Designing a minibinder against a DUF5606 protein

Our target is a DUF5606 domain-containing protein from Bacteroidota: MDLSKILSIAGKPGLYKLAGEAKNNLVVESLTDGKRMPAFAHERISSLQEISIYTTGEDLPLHDALKMVYEMTGGQPVENPKKMSSARLKELFKQAIPDYDEDSVYVSDMKKVFTWYNLLLEKGMLDFSEEEEKEKTEGKEAEKPATEEEKAADDNQ

Our starting binder is: GSPSRKYDYIMFVNFRPKRKRKDKNKPQEYEARGTVFIKKADGDFEVRRYSVDYVGEPNEKEARELLERKIKSQ

Computed backbone of the complex, before any changes:
Amino acid sequence: MDLSKILSIAGKPGLYKLAGEAKNNLVVESLTDGKRMPAFAHERISSLQEISIYTTGEDLPLHDALKMVYEMTGGQPVENPKKMSSARLKELFKQAIPDYDEDSVYVSDMKKVFTWYNLLLEKGMLDFSEEEEKEKTEGKEAEKPATEEEKAADDNQ
Amino acid sequence: GSPSRKYDYIMFVNFRPKRKRKDKNKPQEYEARGTVFIKKADGDFEVRRYSVDYVGEPNEKEARELLERKIKSQ
Repeated sequence: MDLSKILSIAGKPGLYKLAGEAKNNLVVESLTDGKRMPAFAHERISSLQEISIYTTGEDLPLHDALKMVYEMTGGQPVENPKKMSSARLKELFKQAIPDYDEDSVYVSDMKKVFTWYNLLLEKGMLDFSEEEEKEKTEGKEAEKPATEEEKAADDNQ
Repeated sequence: GSPSRKYDYIMFVNFRPKRKRKDKNKPQEYEARGTVFIKKADGDFEVRRYSVDYVGEPNEKEARELLERKIKSQ
């Protein structure tokens, strides 16, 4: 999955994809409503590829954090992160990323990650199967006892 | 051949605070990041990222000058 052209804009909800370029600005398209708008150099715009989560060890790239959320939920959306209590957000975030740095990651960051996860999931932009192109070994089941049995089951929900 | 290329680019500047220091008397340190999107000949975009260490209250104009100097040195 390529997050380099998926953008977050400070002060604006949702995510944007790079749609074009004009003389003095980029043109971006909202993933929420498909509307296009200019993005100017003075705006604080980040590519999702450059975002990382602080942990007790090395920084965790957002791509990997999203995968960990996906694994926690079994590929399901997180229920209404914007209205979730702070205690519940921390509980779920700890479940997904057990070593996140509790002194540096705020509840607002957790809401963003879960909200972005839901949006990207809805748009079919979370594709971890290509990165896990584990060739299934034909033949003996003993060679793959830990194989994910539900990789295709119920993913269409 | 083409003459020298035009180097028009749009750079977005962001500040990422470095890990919180316990000593609040020290100024907050940041990584000032510049993200540049470059349209390629095939119509796709290349994303280039640059960073510099930055200390003190974030100032976009100052950070932009540091980042542009780094870009020109490469």

Plausible as they may seem, the structures and binding effects here are all computed, not measured.

Round 1. We begin with glutamate in place of the binder's Asn14, glutamine in place of Val47 and asparagine in place of Arg49. On the target, Asn14 hydrogen-bonds to Ser46 and the Ile45 backbone, Val47 rests on Ser4, and Arg49 lies against Gln49 and Glu50. Basically, these substitutions push predicted binding sharply downward. No reliable placement emerges, so we cannot apportion blame. The starting design remains our reference, the best so far.

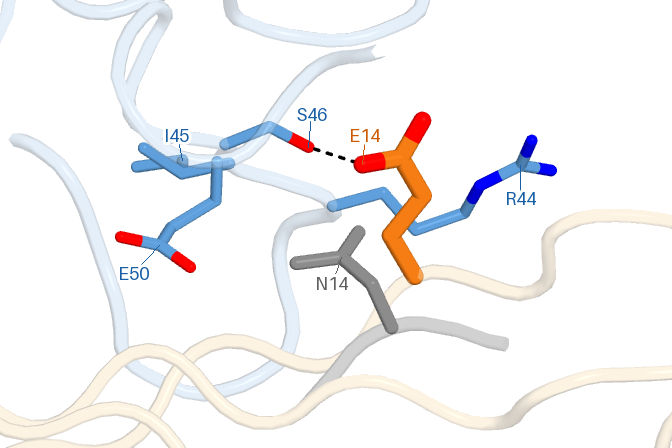
Glutamate in place of Asn14, with the old side chain gray, the new one orange, and target Arg44, Ile45, Ser46 and Glu50 blue. In every panel, a dashed line is a polar contact in that particular model; the text counts only contacts that most of the models share.

Round 2. Next comes histidine in place of Asn14 alone, at those same hydrogen bonds. So here's the deal with this variant: it is predicted to bind worse. Its position on the target is uncertain, but a ring probably cannot reproduce the geometry of the small amide. Asn14 stays.

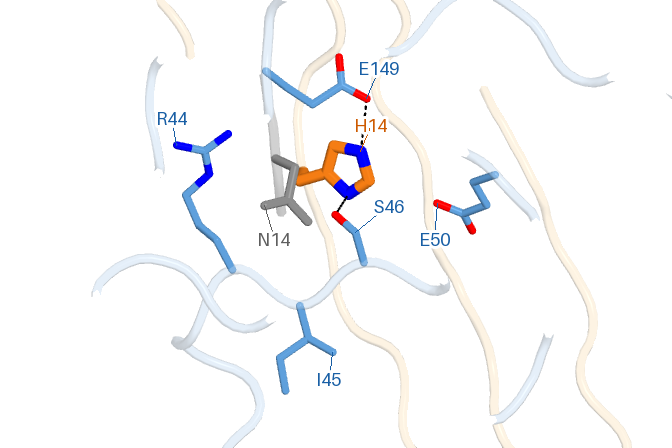
Histidine in place of Asn14, with target Arg44, Ile45, Ser46 and Glu50.

Round 3. Now take tyrosine in place of Pro3, aspartate in place of Glu60 and arginine in place of Lys72. Only Glu60 reaches the target, grazing Ala41 and His42. For this variant, the predicted strength of binding persists, about unchanged. Asp60 brushes His42 and the others make no lasting contact, which likely explains the indifference. We keep the reference.

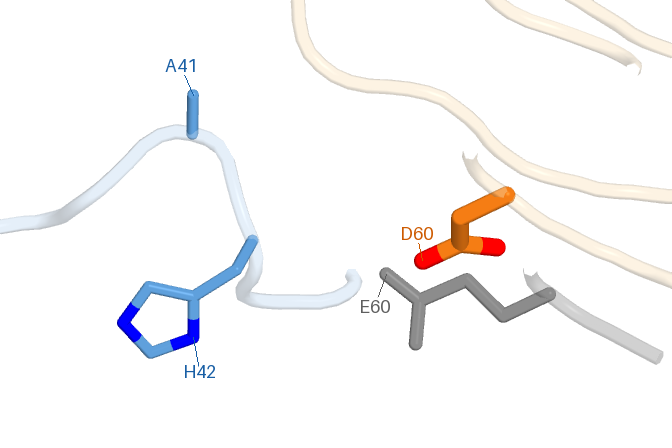
Aspartate in place of Glu60, with target Ala41 and His42.

Round 4. We try histidine in place of Lys20, serine in place of Thr35 and aspartate in place of Lys39. Thr35 hydrogen-bonds to target Glu50, while the lysines skim Asp103 and Glu21, respectively. The predicted binding verdict: worsened. The complex is too uncertain to read, though losing positive charges near acidic target residues could contribute. We drop all three.

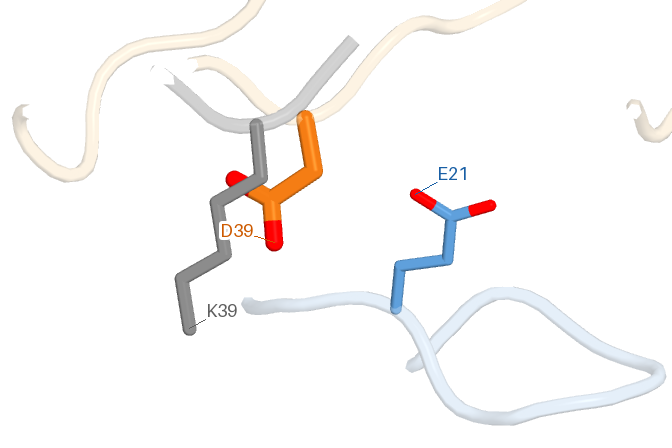
Aspartate in place of Lys39, with target Glu21.

Round 5. Here we have threonine in place of Phe37, tyrosine in place of Glu60 and methionine in place of Arg64. Phe37 sits on the target's Leu7, Leu18 and Leu26; the other two lightly touch its Ala41 region. The predicted effect on binding, judged against the reference, is a large reduction. No dependable arrangement appears. Taking the ring off that leucine patch is my suspect, but it is not tested alone. Nothing carries forward.

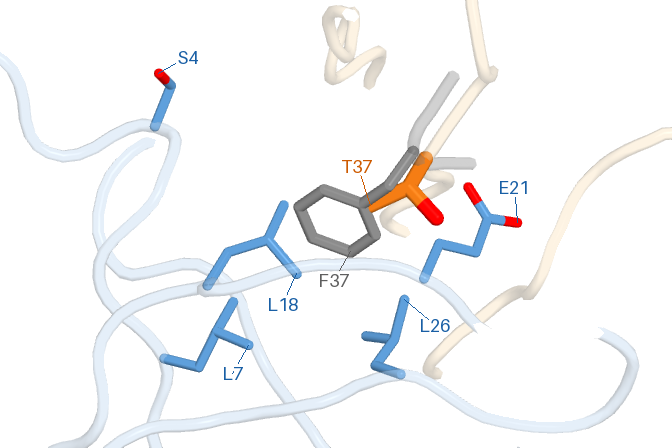
Threonine in place of Phe37, with target Leu7, Leu18 and Leu26.

Round 6. Consider lysine in place of Glu60, the helix residue that grazes target Ala41 and His42. Basically, this pushes predicted binding downward. The binder cannot be placed with confidence, but the target's Arg44 is nearby, so repulsion between positive charges is a reasonable guess. Glu60 stays.

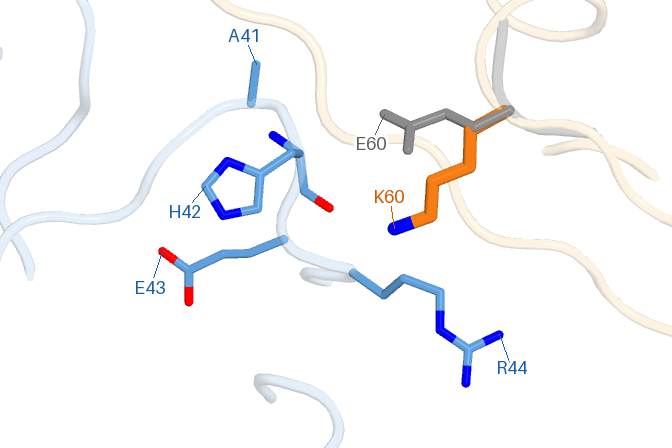
Lysine in place of Glu60, laid onto the reference pose, with target Ala41, His42, Glu43 and Arg44.

Round 7. We put leucine in place of Thr35, which hydrogen-bonds to target Glu50, and histidine in place of Arg49, which leans on target Gln49 and Glu50. So here's the deal: this variant is predicted to bind better. Leu35 covers the target's Ile45, Ser46 and Ser47, His49 hydrogen-bonds to Glu50, and binder Val47 also reaches Lys5. The pair seems to add nonpolar contact while handing the Glu50 bond to another residue. This becomes the reference.

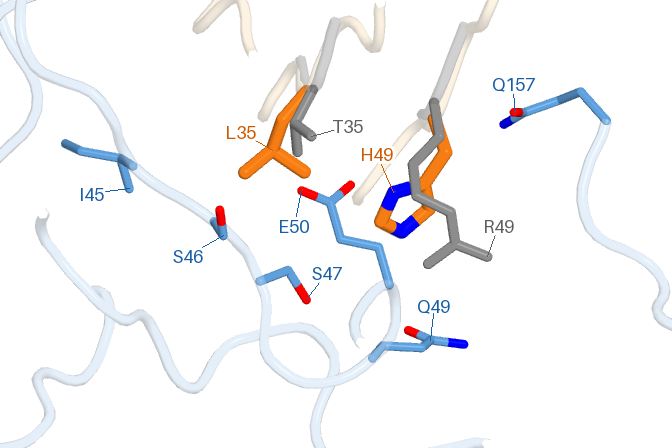
Histidine in place of Arg49 and leucine in place of Thr35, with target Ile45, Ser46, Ser47, Gln49 and Glu50.

Round 8. Next we have glutamine in place of Asn14, threonine in place of Leu35 and arginine in place of His49. The outgoing residues contact the target's Ile45 backbone, its Ile45 to Ser47 stretch, and Glu50, respectively. For this variant, predicted binding strength shrinks greatly, and no trustworthy complex forms. We have undone the previous round and lengthened the amide at 14. Since the starting design docks with Thr35 and Arg49, that extra length is probably part of the trouble. The reference stands.

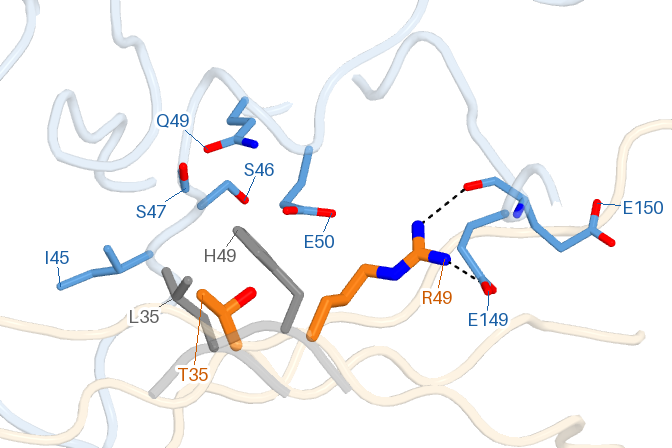
Arginine in place of His49 and threonine in place of Leu35, with target Ile45, Ser46, Ser47, Gln49 and Glu50.

Round 9. Now for tyrosine in place of Ile10, which touches target Asn25 and Ala41. The predicted binding verdict: improved. Tyr10 lies along the target's Glu21, Asn25 and Leu26 and hydrogen-bonds to Glu21. The binder shifts, with Phe12 reaching target Ala39 and Asn14 engaging Arg44 and Ser46, while Phe45 leaves Gly20. A broad ring with a polar tip seems to suit this mixed surface. We adopt it.

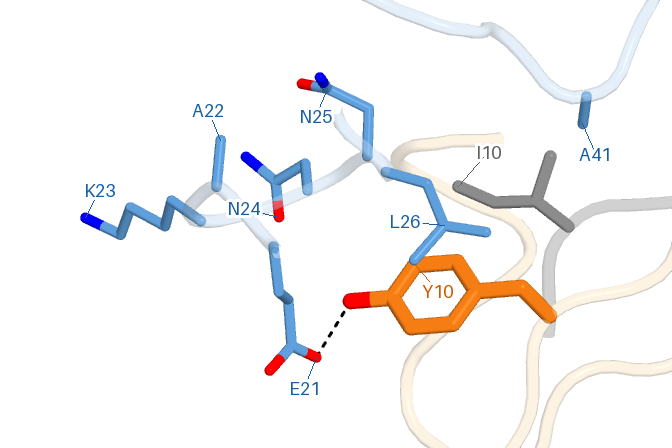
Tyrosine in place of Ile10, with target Glu21, Asn25, Leu26 and Ala41.

Round 10. We try asparagine in place of Lys18, leucine in place of Arg19 and leucine in place of Lys39. Lys18 grazes the target's tail, Arg19 rests on Tyr54 and forms salt bridges with Asp59 and Asp101, and Lys39 now pairs with Glu21. Against the reference, the predicted effect is a large reduction. Asn18 has no steady partner, Leu19 meets target Tyr54 and Ser104, and Leu39 hardly reaches Glu21. The binder moves, and Asn14 loses its bond to Ser46. Lost charge pairing may matter, though we cannot say at which position. We discard the variant.

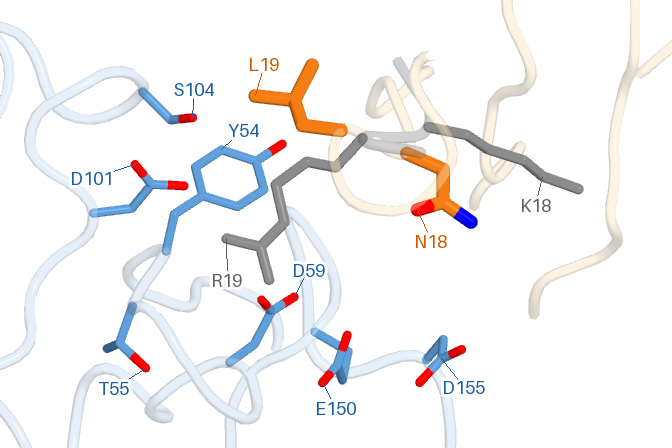
Leucine in place of Arg19 and asparagine in place of Lys18, with target Tyr54, Asp59, Asp101, Ser104 and Asp155.

Round 11. Take leucine in place of the binder's Ser4, proline in place of Val47 and aspartate in place of Glu60. Ser4 has no lasting contact, Val47 rests on target Ser4 and Lys5, and Glu60 skims Ala41 and His42. Basically, these push predicted binding upward. Leu4 stays clear, and Pro47 keeps the valine's partners. In a shifted pose, Asp60 forms a salt bridge with target Arg44, the Val13 backbone bonds to that arginine, and His49 bonds to Ser47, although Phe45 loses a backbone bond to Lys5. The hold on Arg44 may explain the gain, but Asp60 made no such bridge in round 3, so context seems to matter. All three enter the reference.

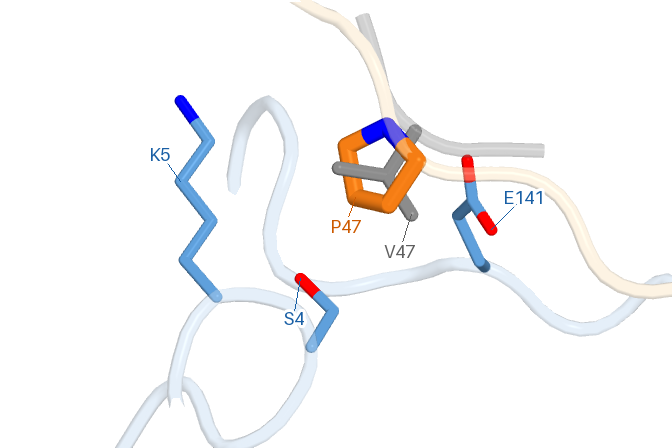
Proline in place of Val47, with target Ser4 and Lys5.

Round 12. Here are threonine in place of Leu35, histidine in place of Pro47 and lysine in place of Arg48. Leu35 covers target Ile45 through Ser47, Pro47 sits on Ser4 and Lys5, and Arg48 has no steady partner. So here's the deal: this one is expected to bind worse. Thr35 hydrogen-bonds to target Glu50 and the Ile45 backbone, His47 bonds to the Ser4 backbone, and Lys48 stays free. But the pose moves, separating binder Asp44 from target Lys5 and His49 from Ser47. The new hydrogen bonds apparently do not repay those losses and the leucine's nonpolar cover. We keep the reference.

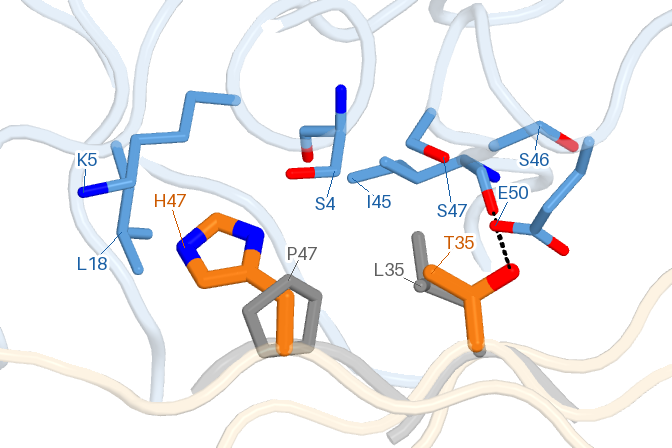
Threonine in place of Leu35 and histidine in place of Pro47, with target Ser4, Lys5, Ile45, Ser46, Ser47 and Glu50.

Round 13. We put tyrosine in place of Phe12, histidine in place of Arg19 and leucine in place of Lys40. Phe12 nestles among target Leu26, Ala39, Phe40, Ala41 and Ile45; Arg19 holds Tyr54, Asp59 and Asp101; Lys40 has no regular contact. For this variant, predicted binding strength grows. Tyr12 keeps those neighbors except Phe40 and hydrogen-bonds to the Ala39 backbone. His19 and Leu40 make no steady contact, and binder Asp44 loses its bridge to Lys5 as the pose shifts. The hydroxyl is a plausible contributor, though not isolated. Arg19's bridges look dispensable, so they alone are unlikely to explain round 10. This is our new reference.

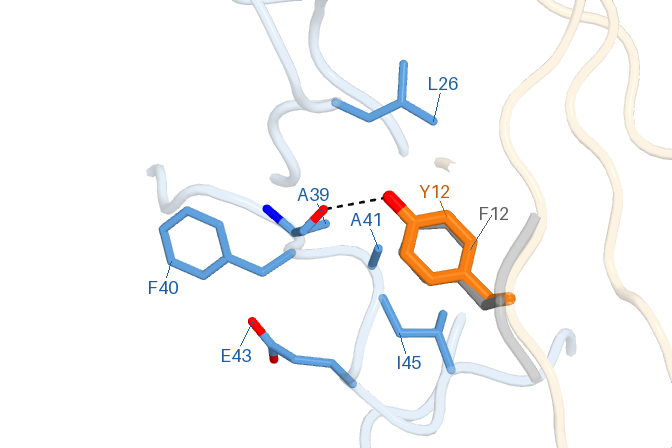
Tyrosine in place of Phe12, with target Leu26, Ala39, Phe40, Ala41 and Ile45.

Round 14. Next is histidine in place of Lys39, the partner of target Glu21, with serine in place of Phe45, which covers target Leu18, Glu21 and Leu26. The predicted binding verdict: much worsened. There is no credible docking to inspect, but giving up a salt bridge and a large nonpolar face together could well account for it. Neither is kept.

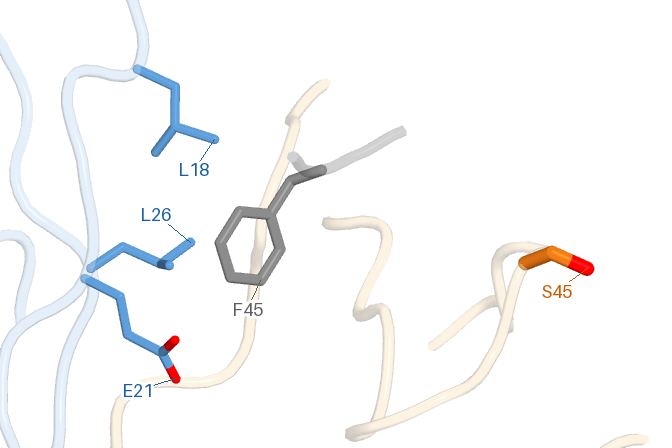
Serine in place of Phe45, laid onto the reference pose, with target Leu18, Glu21 and Leu26.

Round 15. Now we try arginine in place of Tyr10, which hydrogen-bonds to target Glu21 and rests on Asn25 and Leu26. The predicted effect, relative to the reference, is a reduction. Arg10 still touches Asn25 and Leu26, but bonds to the target's Lys23 backbone instead of Glu21, and binder His49 slips off Gln49. A nearby acid does not guarantee a salt bridge, and the ring probably fits this surface better. Tyr10 stays.

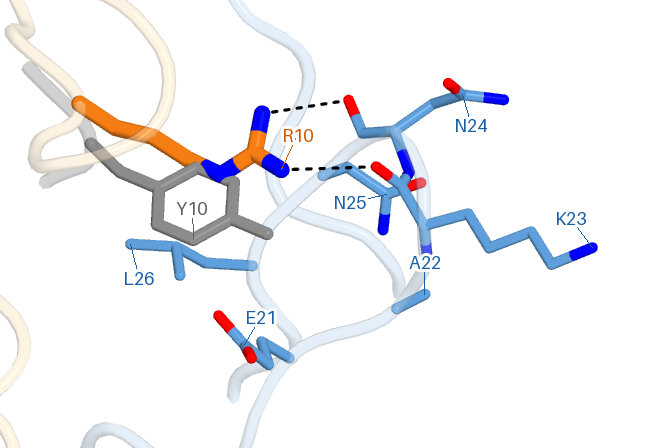
Arginine in place of Tyr10, with target Glu21, Lys23, Asn25 and Leu26.

Round 16. Consider glutamate in place of Phe15, which lies against target Arg44, and isoleucine in place of Arg33, which hydrogen-bonds to the target's Glu50 backbone. Basically, the pair pushes predicted binding far downward. Glu15 does form a salt bridge with Arg44, but Ile33 loses touch, and the binder shifts, with His49 trading its Gln49 contact for a bond to Glu50. The new bridge seems a poor exchange for the ring and Arg33's bond. The reference holds.

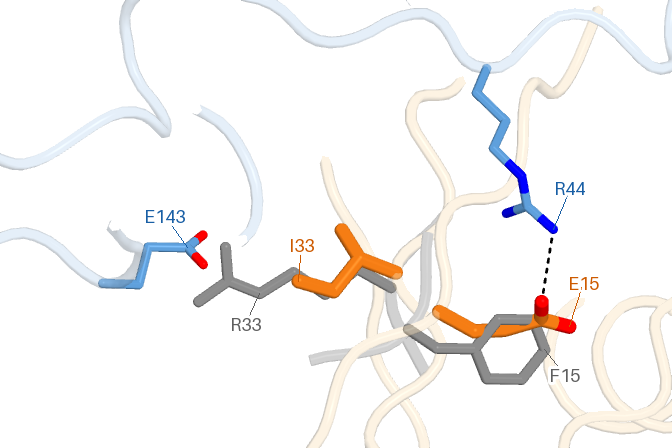
Isoleucine in place of Arg33 and glutamate in place of Phe15, the old binder laid onto the new pose, with target Arg44 and Glu143.

Round 17. We take aspartate in place of Tyr10, glutamate in place of Pro17 and lysine in place of Phe37. Tyr10 engages target Glu21, Asn25 and Leu26, Pro17 grazes Tyr54, and Phe37 covers the leucine patch. So here's the deal: predicted binding is far worse, with no convincing placement. An acid near Glu21 and a charge against leucines are both plausible causes. We keep none of them.

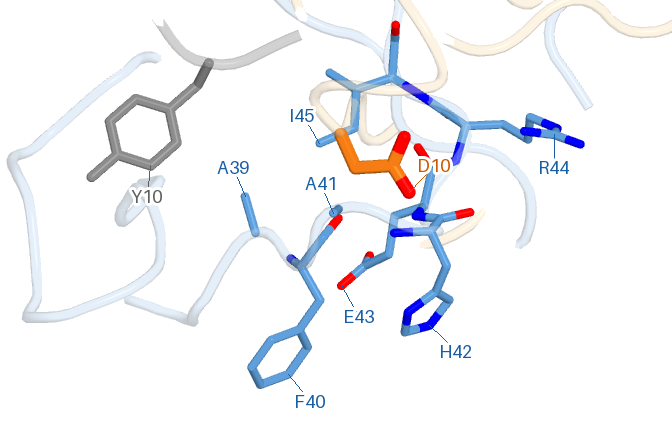
Aspartate in place of Tyr10, laid onto the reference pose, with target Ala39 through Ile45.

The best design overall comes from round 13 and combines the substitutions of rounds 7, 9, 11 and 13. It is predicted to bind far better than the start, with a confidently modelled interface.

Its sequence is: GSPLRKYDYYMYVNFRPKHKRKDKNKPQEYEARGLVFIKLADGDFEPRHYSVDYVGEPNDKEARELLERKIKSQ

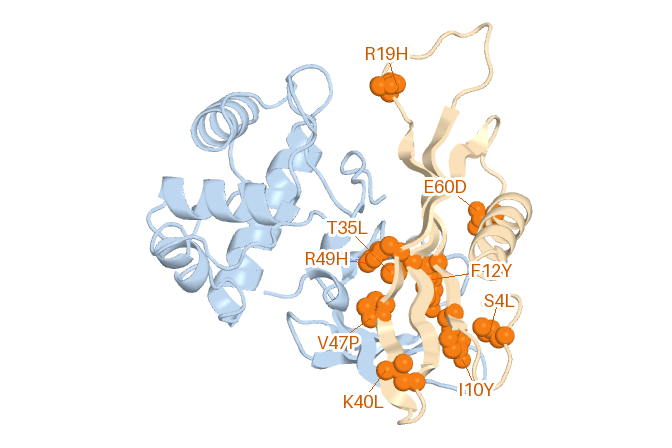
The final complex, with the target pale blue, the binder pale orange, and side chains that differ from the start as orange spheres.

So what does this target want? The predictions favor aromatic cover for its leucines, supplied by binder Phe37 and Phe45, and tyrosines at 10 and 12, whose rings cover surface while their hydroxyls can reach target Glu21 and the Ala39 backbone. Along the target's Arg44 to Glu50 stretch, they favor a small amide at binder position 14, a ring at 15, arginine at 33, leucine at 35 and histidine at 49. At the edges, the favored design sets Lys39 against target Glu21, Asp60 against Arg44, and a compact Pro47 against Ser4 and Lys5.

The predictions disfavor replacing Asn14 with anything we tried, putting a positive charge at 10 or 60, and exchanging the contacting rings for small or charged side chains. Only positions 10, 14 and 60 are tested singly, so the other preferences rest on grouped substitutions and modelled contacts. Overall, the predictions favor keeping the nonpolar cover and adding polar bonds around it.